Antibody Fv mutations against an Oceanospirillaceae DUF2789 domain-containing protein

Target, a DUF2789 domain-containing protein from Oceanospirillaceae: MLYYDTEMQQLFKQLGLNDDPDSIDDFIEQNKIYTHELHIADAPCWSKSQSDFLRESIYYDSKWSDSIDELDIILRN

Starting Fv, with heavy (HC) and light (LC) chains each numbered sequentially: VH: EVQLLESGPGLVKPSQTLSLTCTVSGGSIRRRYFDWSWIRQHPGKGLEWIGYISGSGSTNYNPSLKSRVAMSVDTSKNQFSLTLSSVTAADTAVYYCARQNKEYRSLAIWGQGTLVTVSS VL: DIQMTQSPSSLSASVGDRVTIACRASQSISSKLNWYQQKPGKAPKLLIYAADKLLSGVPSRFSGSGSGTDFTLTISSVRPEDFATYFCQQAYSYPLTFGQGTKVDIK

Folding the sequences together gives this model.
């Protein structure tokens, strides 16, 4: 069972997704990214608003940027 | 908040190698969606992009300088560096390091700049 | 290399004036153009990316437009802090290249 810190759970809540650990595990397993060049915000699992949020958060170094970097790593594992 | 600071000698003699280091604070040099760039500004002239290095060490250099330029990254020190060999007076400029967005190729975060003078 | 030509090279304006700066690329660069402001002794500051996208924290009196080869930076009502030199930069292909700058001075 993977542990997710409070910031990861808050990121999922901000994205409008279920933020319990089992739901996060399911999301990650269902939405793995296998294309090395694909930007995380361009992954097919996101709505337009989710994609825009991710892209802007990365560009402006928002409080979410560290959690998004971690999610990016996990999704590509 | 991410900040960049250039360091290195301000005076370099002709034919020597100019060497500069940029220290990154408030964020990791390994950020996936950014490259680390050097830009220079000659006195009374515009800006010249020198090149970039990625956090993984991949480089891209301005062809006008490619034969004389090398860049390196030290992730343990959160630093990236520039060397420019065989300098002449034409290399006198203010040198900036900057964080380059991979997607937009925009330079939103700059160091304060360091003047390098090439003179005997 | 893609050459970027700015016009005018300098202009004078009074506080409250509408200021327009043009940037022309030697070939089409789509909308891949960035604008910077530089004050004496300071690094350039990014204002606009992707031709028309305003960076967070930049005043809304700044706007960008254009695509292809012809681009414009507009300051709708210039303020004292806007007297500076402005650069465009193409982001379409390497090497990245800048315009020669447009100096905006007080009239």
């Amino acid at each position: 069972m993977l542990y997710y810190d409070t910031e990861m759970q808050q990121l999922f809540k901000q994205l409008g997704l279920n933020d319990d650990p089992d739901s996060i595990d399911d999301f990650i397993e269902q939405n793995k990214i296998y294309t090395h060049e694909l930007h995380i915000a361009d992954a097919p699992c996101w709505s337009k608003s989710q994609s825009d949020f991710l892209r802007e958060s990365i560009y402006y170094d928002s409080k979410w940027s560290d959690s998004i970097d971690e999610l990016d790593i996990i999704l590509r594992n | 908040e991410v900040q960049l600071l250039e360091s290195g000698p301000g005076l370099v003699k002709p034919s020597q190698t100019l060497s500069l280091t940029c220290t990154v604070s408030g964020g990791s040099i390994r950020r996936r969606y950014f490259d680390w760039s050097w830009i220079r500004q000659h006195p009374g002239k515009g800006l010249e992009w020198i090149g970039y290095i990625s956090g993984s060490g991949s480089t891209n250099y301005n062809p006008s300088l490619k034969s004389r330029v090398a860049m390196s990254v030290d992730t343990s020190k959160n630093q990236f560096s520039l060397t420019l060999s065989s300098v002449t007076a034409a290399d006198t400029a203010v040198y900036y390091c900057a964080r380059q967005n991979k997607e937009y190729r925009s330079l939103a975060i700059w160091g304060q700049g360091t003047l390098v003078t090439v003179s005997s | 290399d893609i050459q970027m030509t700015q016009s005018p090279s300098s202009l004078s304006a009074s506080v409250g004036d509408r200021v327009t700066i043009a940037c022309r690329a030697s070939q089409s660069i789509s909308s891949k153009l960035n604008w910077y402001q530089q004050k004496p002794g300071k690094a350039p500051k990014l204002l606009i990316y992707a031709a028309d996208k305003l960076l967070s924290g930049v005043p809304s009196r700044f706007s960008g437009s254009g695509s292809g080869t012809d681009f414009t930076l507009t300051i709708s009502s210039v303020r004292p802090e806007d007297f500076a030199t402005y650069f465009c930069q193409q982001a379409y292909s390497y090497p990245l290249t800048f315009g020669q700058g447009t100096k905006v001075d007080i009239k």

The structures and binding effects described here, however plausible, are computed predictions and have not been measured.

Candidate 1. HC p.Tyr33Arg replaces a ring that rests against target His39, Ile40, Ile58 and Asp72 and hydrogen-bonds to Asp72, Arg76 and the Ile40 backbone. The mutation is predicted to make the Fv bind far worse. No reliable bound structure emerges, but a flexible, charged side chain probably suits this partly nonpolar site poorly.

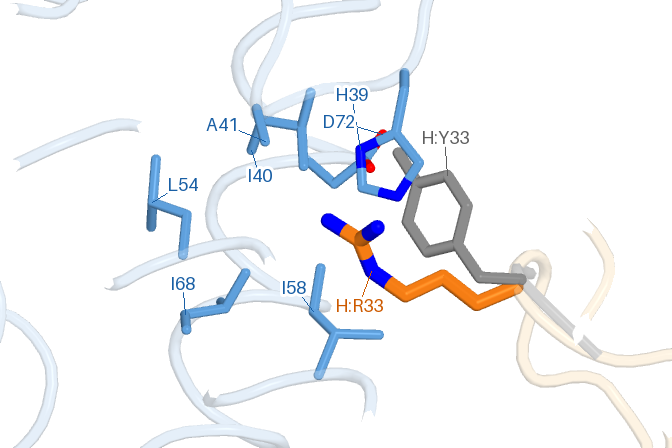
HC p.Tyr33Arg laid onto the parent's pose, with the old side chain gray, the new one orange and target residues, including His39, Ile40, Ile58 and Asp72, blue. These views use one predicted model apiece and draw its polar contacts as dashes; the description keeps to bonds found in a majority of the models.

Candidate 2. HC p.Arg32Leu replaces an arginine that forms a salt bridge with target Asp72, hydrogen-bonds to the His36 backbone and lies against the like-charged Arg76. Predicted binding improves, and this becomes the parent. Leucine nestles against target Asp69, Asp72 and Ile73, with a backbone hydrogen bond to Asp69. HC Arg31 also gains contact with target Ser65, and HC Glu103 with target His39. Relief of charge repulsion and a snug fit on the helix likely outweigh the lost salt bridge.

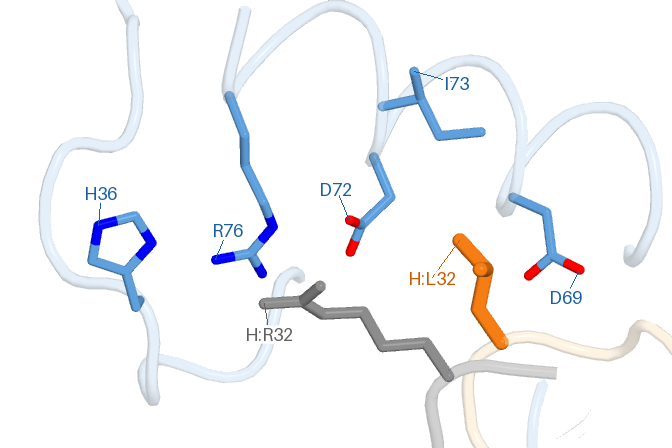
HC p.Arg32Leu with target His36, Asp69, Asp72, Ile73 and Arg76.

Candidate 3. HC p.Arg31Lys changes a residue that touches target Ser65 and forms salt bridges with Asp66 and Asp69. Computed affinity is about the same, so the parent stays. Lysine pairs with target Asp61 and Asp66 and hydrogen-bonds to Ser65, suggesting that this acidic patch accepts either positive side chain.

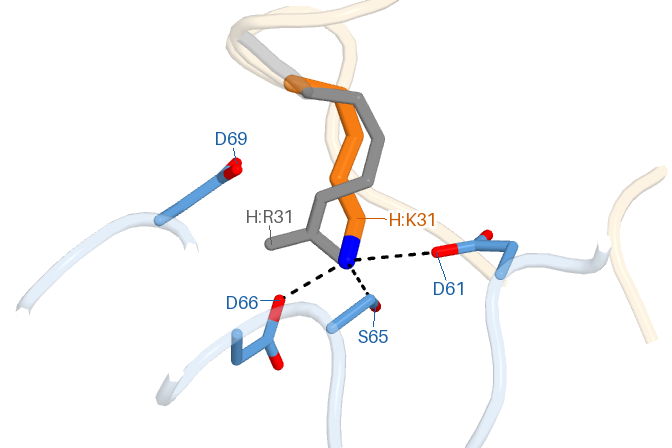
HC p.Arg31Lys with target Asp61, Ser65, Asp66 and Asp69.

Candidate 4. HC p.Tyr104Leu exchanges a ring that leans on target Tyr59. The modelled hold on the target loosens sharply, and the mutation is dropped. The complex cannot be modelled with confidence, so contacts offer no explanation, though hydrophobicity alone seems insufficient here.

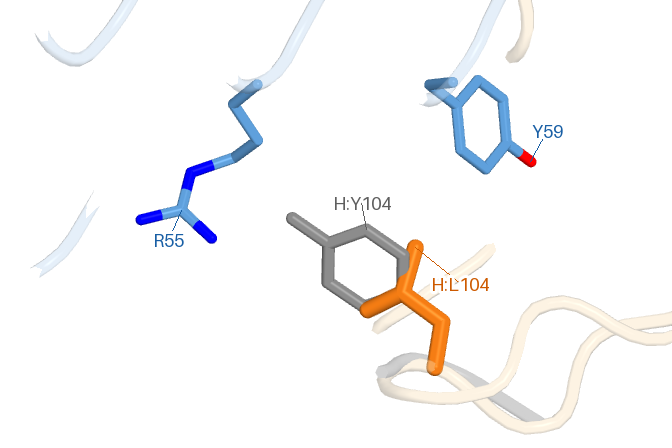
HC p.Tyr104Leu laid onto the parent's pose, beside target Arg55 and Tyr59.

Candidate 5. LC p.Ser56Thr alters a serine that touches target Tyr60 and makes a backbone hydrogen bond to it. The Fv is predicted to bind much as before, and the parent stays. Threonine keeps both contacts and adds a hydrogen bond to Tyr60, which perhaps gains little over bonding to water.

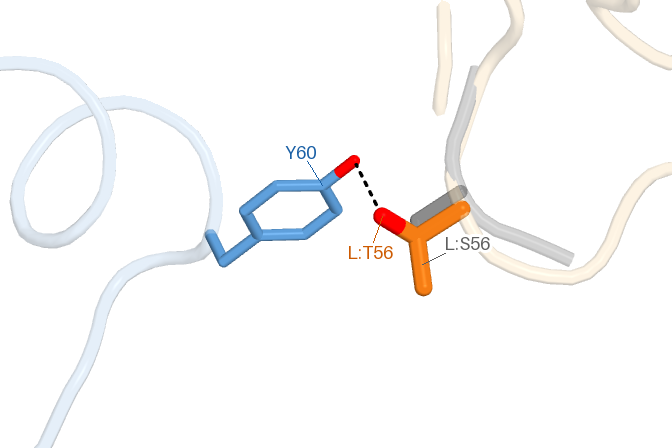
LC p.Ser56Thr with target Tyr60.

Candidate 6. HC p.Tyr33Ile replaces the tyrosine lying among target His39, Ile40, Ile58 and Asp72. Predicted binding worsens greatly, so tyrosine stays. There is no dependable pose to inspect, but isoleucine presumably lacks both the ring's reach and its hydrogen-bonding hydroxyl.

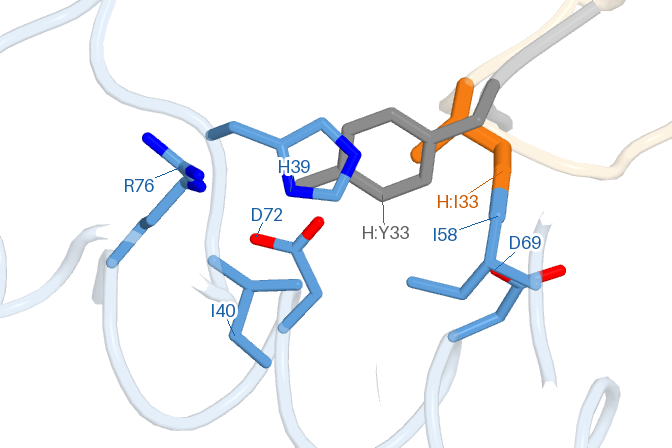
HC p.Tyr33Ile with target His39, Ile40, Ile58, Asp72 and Arg76.

Candidate 7. LC p.Ser56Arg changes the serine that contacts target Tyr60. Computed affinity improves, and the mutation joins HC p.Arg32Leu in the parent. Arginine preserves the packing and backbone hydrogen bond at target Tyr60 and adds a salt bridge to Glu56. A longer polar side chain may suit this spot, although length and charge change together here.

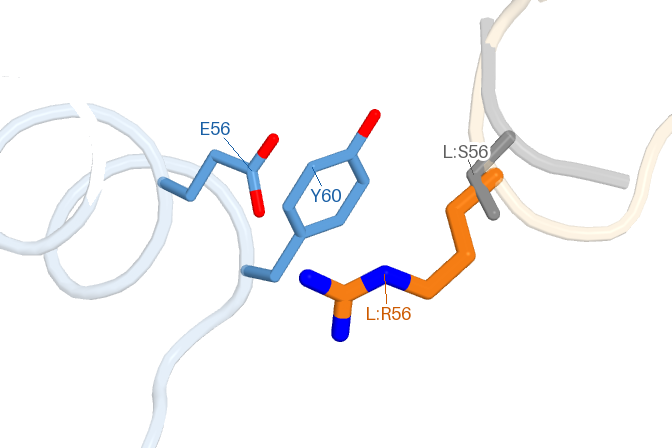
LC p.Ser56Arg with target Glu56 and Tyr60.

Candidate 8. LC p.Tyr49Phe takes the hydroxyl off a framework residue resting on target Tyr59. The modelled hold is essentially unchanged, and the parent stays. Phenylalanine meets the same target residue, so the ring probably supplies what matters in this contact.

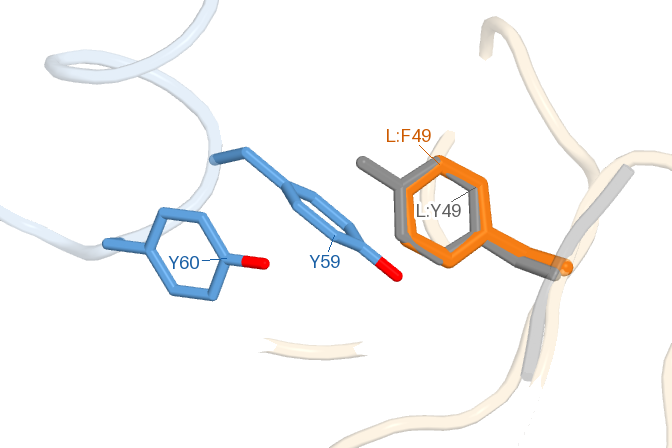
LC p.Tyr49Phe with target Tyr59 and Tyr60.

Candidate 9. HC p.Leu32Phe replaces the leucine set against target Asp69, Asp72 and Ile73. The Fv is predicted to bind far worse, so leucine stays. Phenylalanine finds no stable contact with the target, and HC Arg31 loses its packing against target Ser65. The rigid ring is probably too bulky for the space that leucine fills.

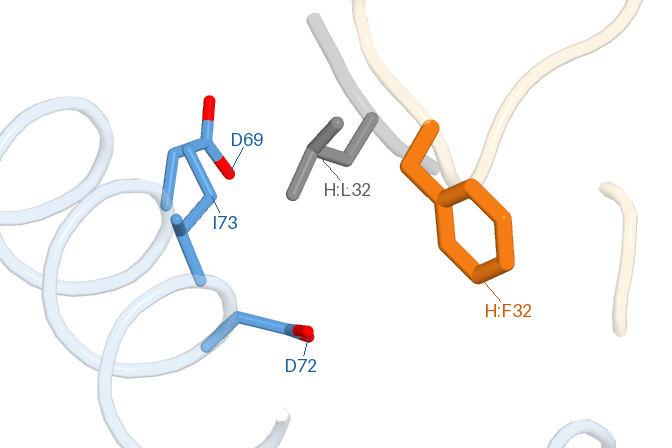
HC p.Leu32Phe with target Asp69, Asp72 and Ile73.

Candidate 10. LC p.Leu55Tyr changes a leucine that lies against target Tyr59 and Tyr60. Predicted binding holds, and the parent is kept. The new ring touches both tyrosines, while HC Arg31 loses contact with target Ser65. Leucine apparently covers this aromatic surface well enough.

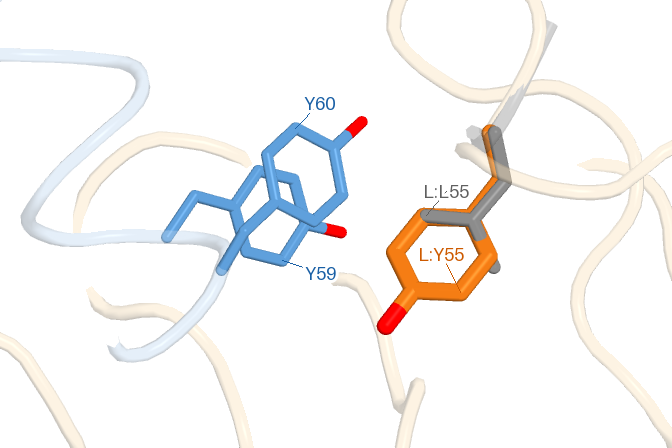
LC p.Leu55Tyr with target Tyr59 and Tyr60.

Candidate 11. HC p.Tyr104Asp puts a short acid in place of the ring touching target Tyr59. Computed affinity is about the same, and the parent stays. Aspartate hydrogen-bonds to target Tyr59, and HC Arg31 again parts from target Ser65. The polar bond may compensate for the lost ring packing, an option leucine lacks.

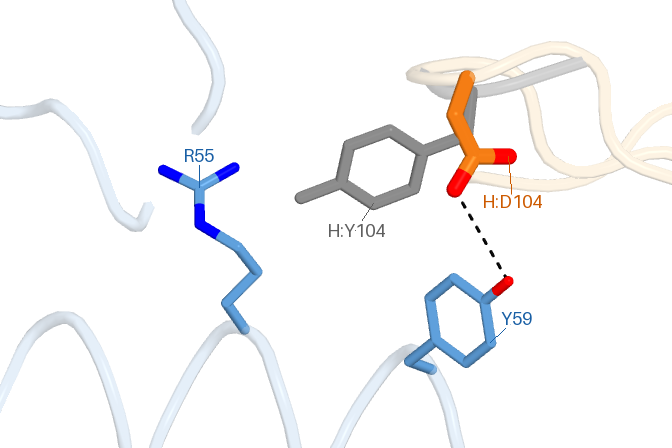
HC p.Tyr104Asp with target Arg55 and Tyr59.

Candidate 12. HC p.Tyr33Gln replaces the ring that touches target His39 and Ile58 and hydrogen-bonds to Ile40, Asp72 and Arg76. The modelled hold loosens greatly, and the mutation is dropped. Glutamine retains only the Ile58 contact and the Asp72 hydrogen bond. HC Arg31 and Phe34 also lose contact with target Ser65 and Tyr59, respectively. An amide seems to reproduce only part of the tyrosine's role.

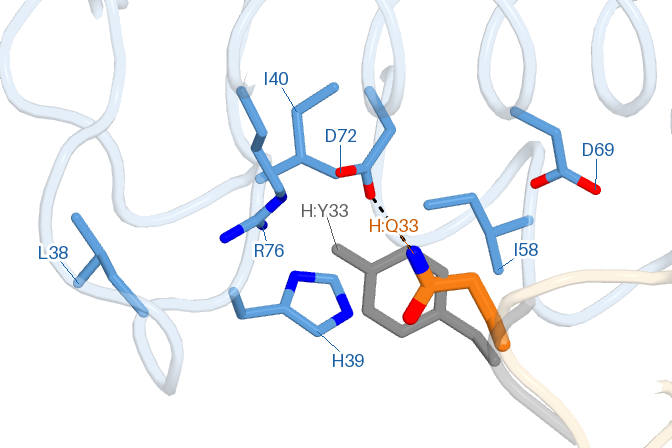
HC p.Tyr33Gln with target His39, Ile40, Ile58, Asp72 and Arg76.

Candidate 13. LC p.Leu55Phe exchanges the leucine beside target Tyr59 and Tyr60. The Fv is expected to bind about as well as the parent, which stays. Phenylalanine keeps both contacts, suggesting that this position tolerates several large, mostly nonpolar shapes.

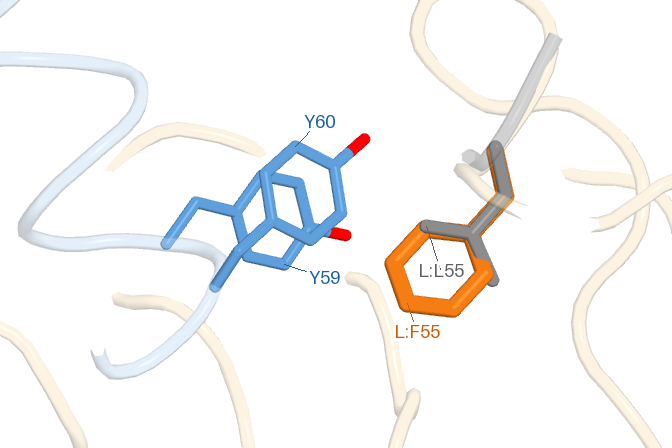
LC p.Leu55Phe with target Tyr59 and Tyr60.

Candidate 14. HC p.Leu32Arg restores the starting residue where leucine contacts target Asp69, Asp72 and Ile73. Predicted binding worsens, so leucine is retained. Arginine regains its bonds to target His36 and Asp72 but again lies near Arg76, and the Fv's packing against target Ser65 through HC Arg31, and His39 through HC Glu103, is lost. This supports the reading that the salt bridge does not repay the repulsion and altered fit.

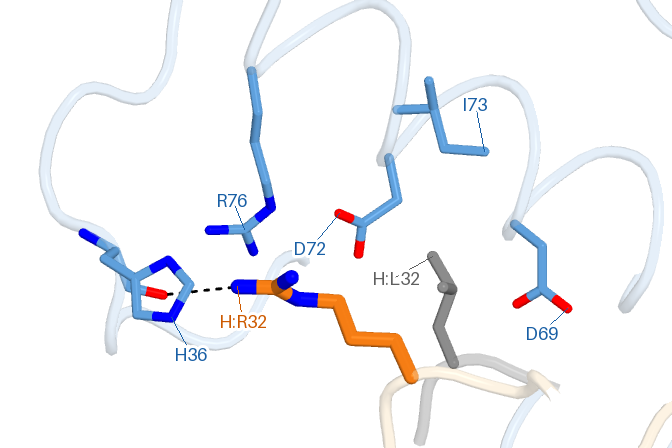
HC p.Leu32Arg with target His36, Asp69, Asp72, Ile73 and Arg76.

Candidate 15. LC p.Arg56Gln neutralizes the residue that pairs with target Glu56 and touches Tyr60. Computed affinity is about the same, and arginine stays. Glutamine keeps the Tyr60 contacts without the salt bridge. Among other shifts, HC Glu103 gains contacts with target Tyr59 as HC Ser106 and LC Tyr49 lose theirs. The salt bridge therefore looks dispensable: either a long polar side chain suffices or the rearrangement compensates.

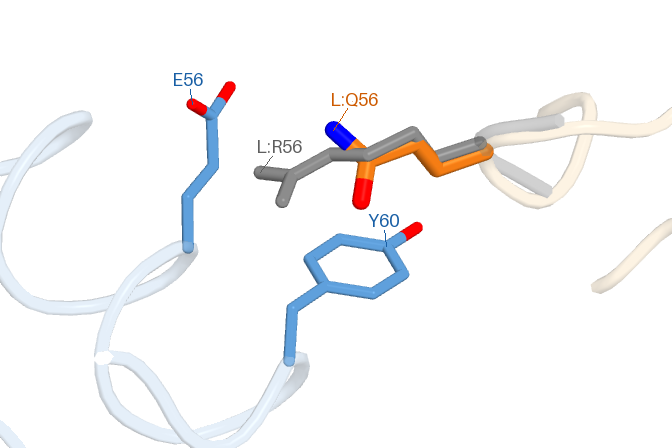
LC p.Arg56Gln with target Glu56 and Tyr60.

Candidate 16. HC p.Tyr33Ser shortens the side chain that reaches target His39, Ile40, Ile58, Asp72 and Arg76. The modelled hold loosens, and the parent stays. Serine only grazes target His39, Ile58 and Tyr59, its hydroxyl probably too far back to make tyrosine's bonds. The contacts do not explain why it costs less than the other replacements here.

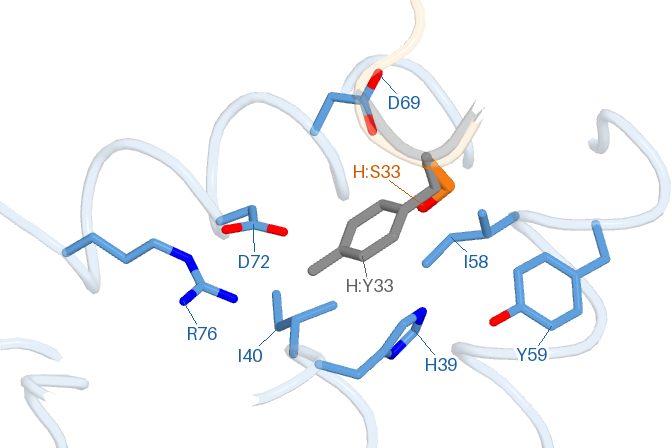
HC p.Tyr33Ser with target His39, Ile40, Ile58, Tyr59, Asp72 and Arg76.

Candidate 17. HC p.Ile109Trp enlarges a residue that only brushes target Asp61. The Fv is predicted to bind much as before, and the mutation is not kept. Tryptophan reaches target Tyr59, perhaps adding little because several Fv residues already surround that ring.

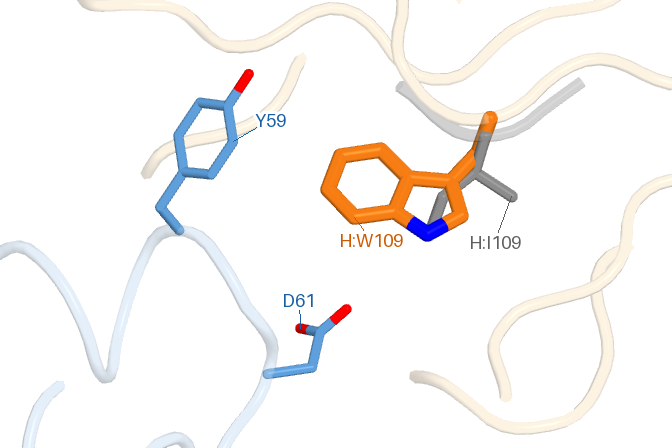
HC p.Ile109Trp with target Tyr59 and Asp61.

Candidate 18. HC p.Ser106Asp changes a serine that hydrogen-bonds to target Tyr59. Predicted binding improves, and this becomes the parent. Aspartate keeps a hydrogen bond and also presses against the tyrosine. The added contact may help, and a carboxylate is likely a stronger hydrogen-bond acceptor than serine's hydroxyl.

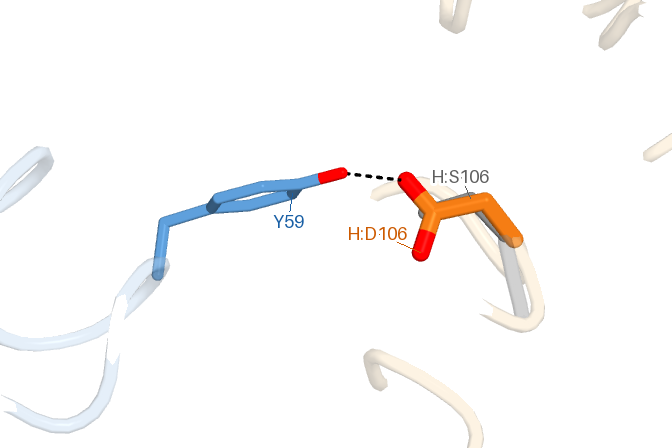
HC p.Ser106Asp with target Tyr59.

The best design overall carries HC p.Arg32Leu + HC p.Ser106Asp + LC p.Ser56Arg. It is predicted to bind far better than the starting Fv, and its interface is modelled with confidence.

Final Fv: VH: EVQLLESGPGLVKPSQTLSLTCTVSGGSIRRLYFDWSWIRQHPGKGLEWIGYISGSGSTNYNPSLKSRVAMSVDTSKNQFSLTLSSVTAADTAVYYCARQNKEYRDLAIWGQGTLVTVSS VL: DIQMTQSPSSLSASVGDRVTIACRASQSISSKLNWYQQKPGKAPKLLIYAADKLLRGVPSRFSGSGSGTDFTLTISSVRPEDFATYFCQQAYSYPLTFGQGTKVDIK

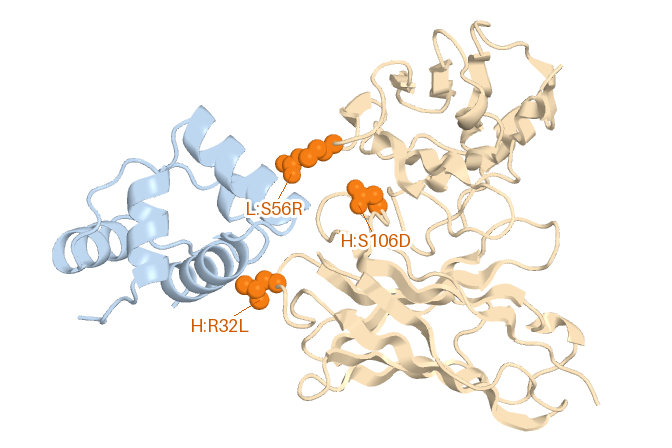
The whole final complex, with the target pale blue, the Fv pale orange and HC Leu32, HC Asp106 and LC Arg56 as orange spheres.

The predictions favor a binder anchored by HC Tyr33, which combines ring packing against target His39, Ile40 and Ile58 with hydrogen bonds to the Ile40 backbone, Asp72 and Arg76. Beside it, they favor a medium-sized aliphatic residue, leucine, at HC 32, and accept arginine or lysine at HC 31, facing the target's aspartates.

Around target Tyr59 and Tyr60, the predictions favor aspartate at HC 106 and a long polar side chain, arginine or glutamine, at LC 56. Tyrosine or aspartate serves at HC 104, and tyrosine or phenylalanine at LC 49, while extra aromatic bulk at LC 55 or HC 109 brings no computed gain. They argue against replacing HC Tyr33, placing a bulky ring or arginine at HC 32, and using leucine at HC 104.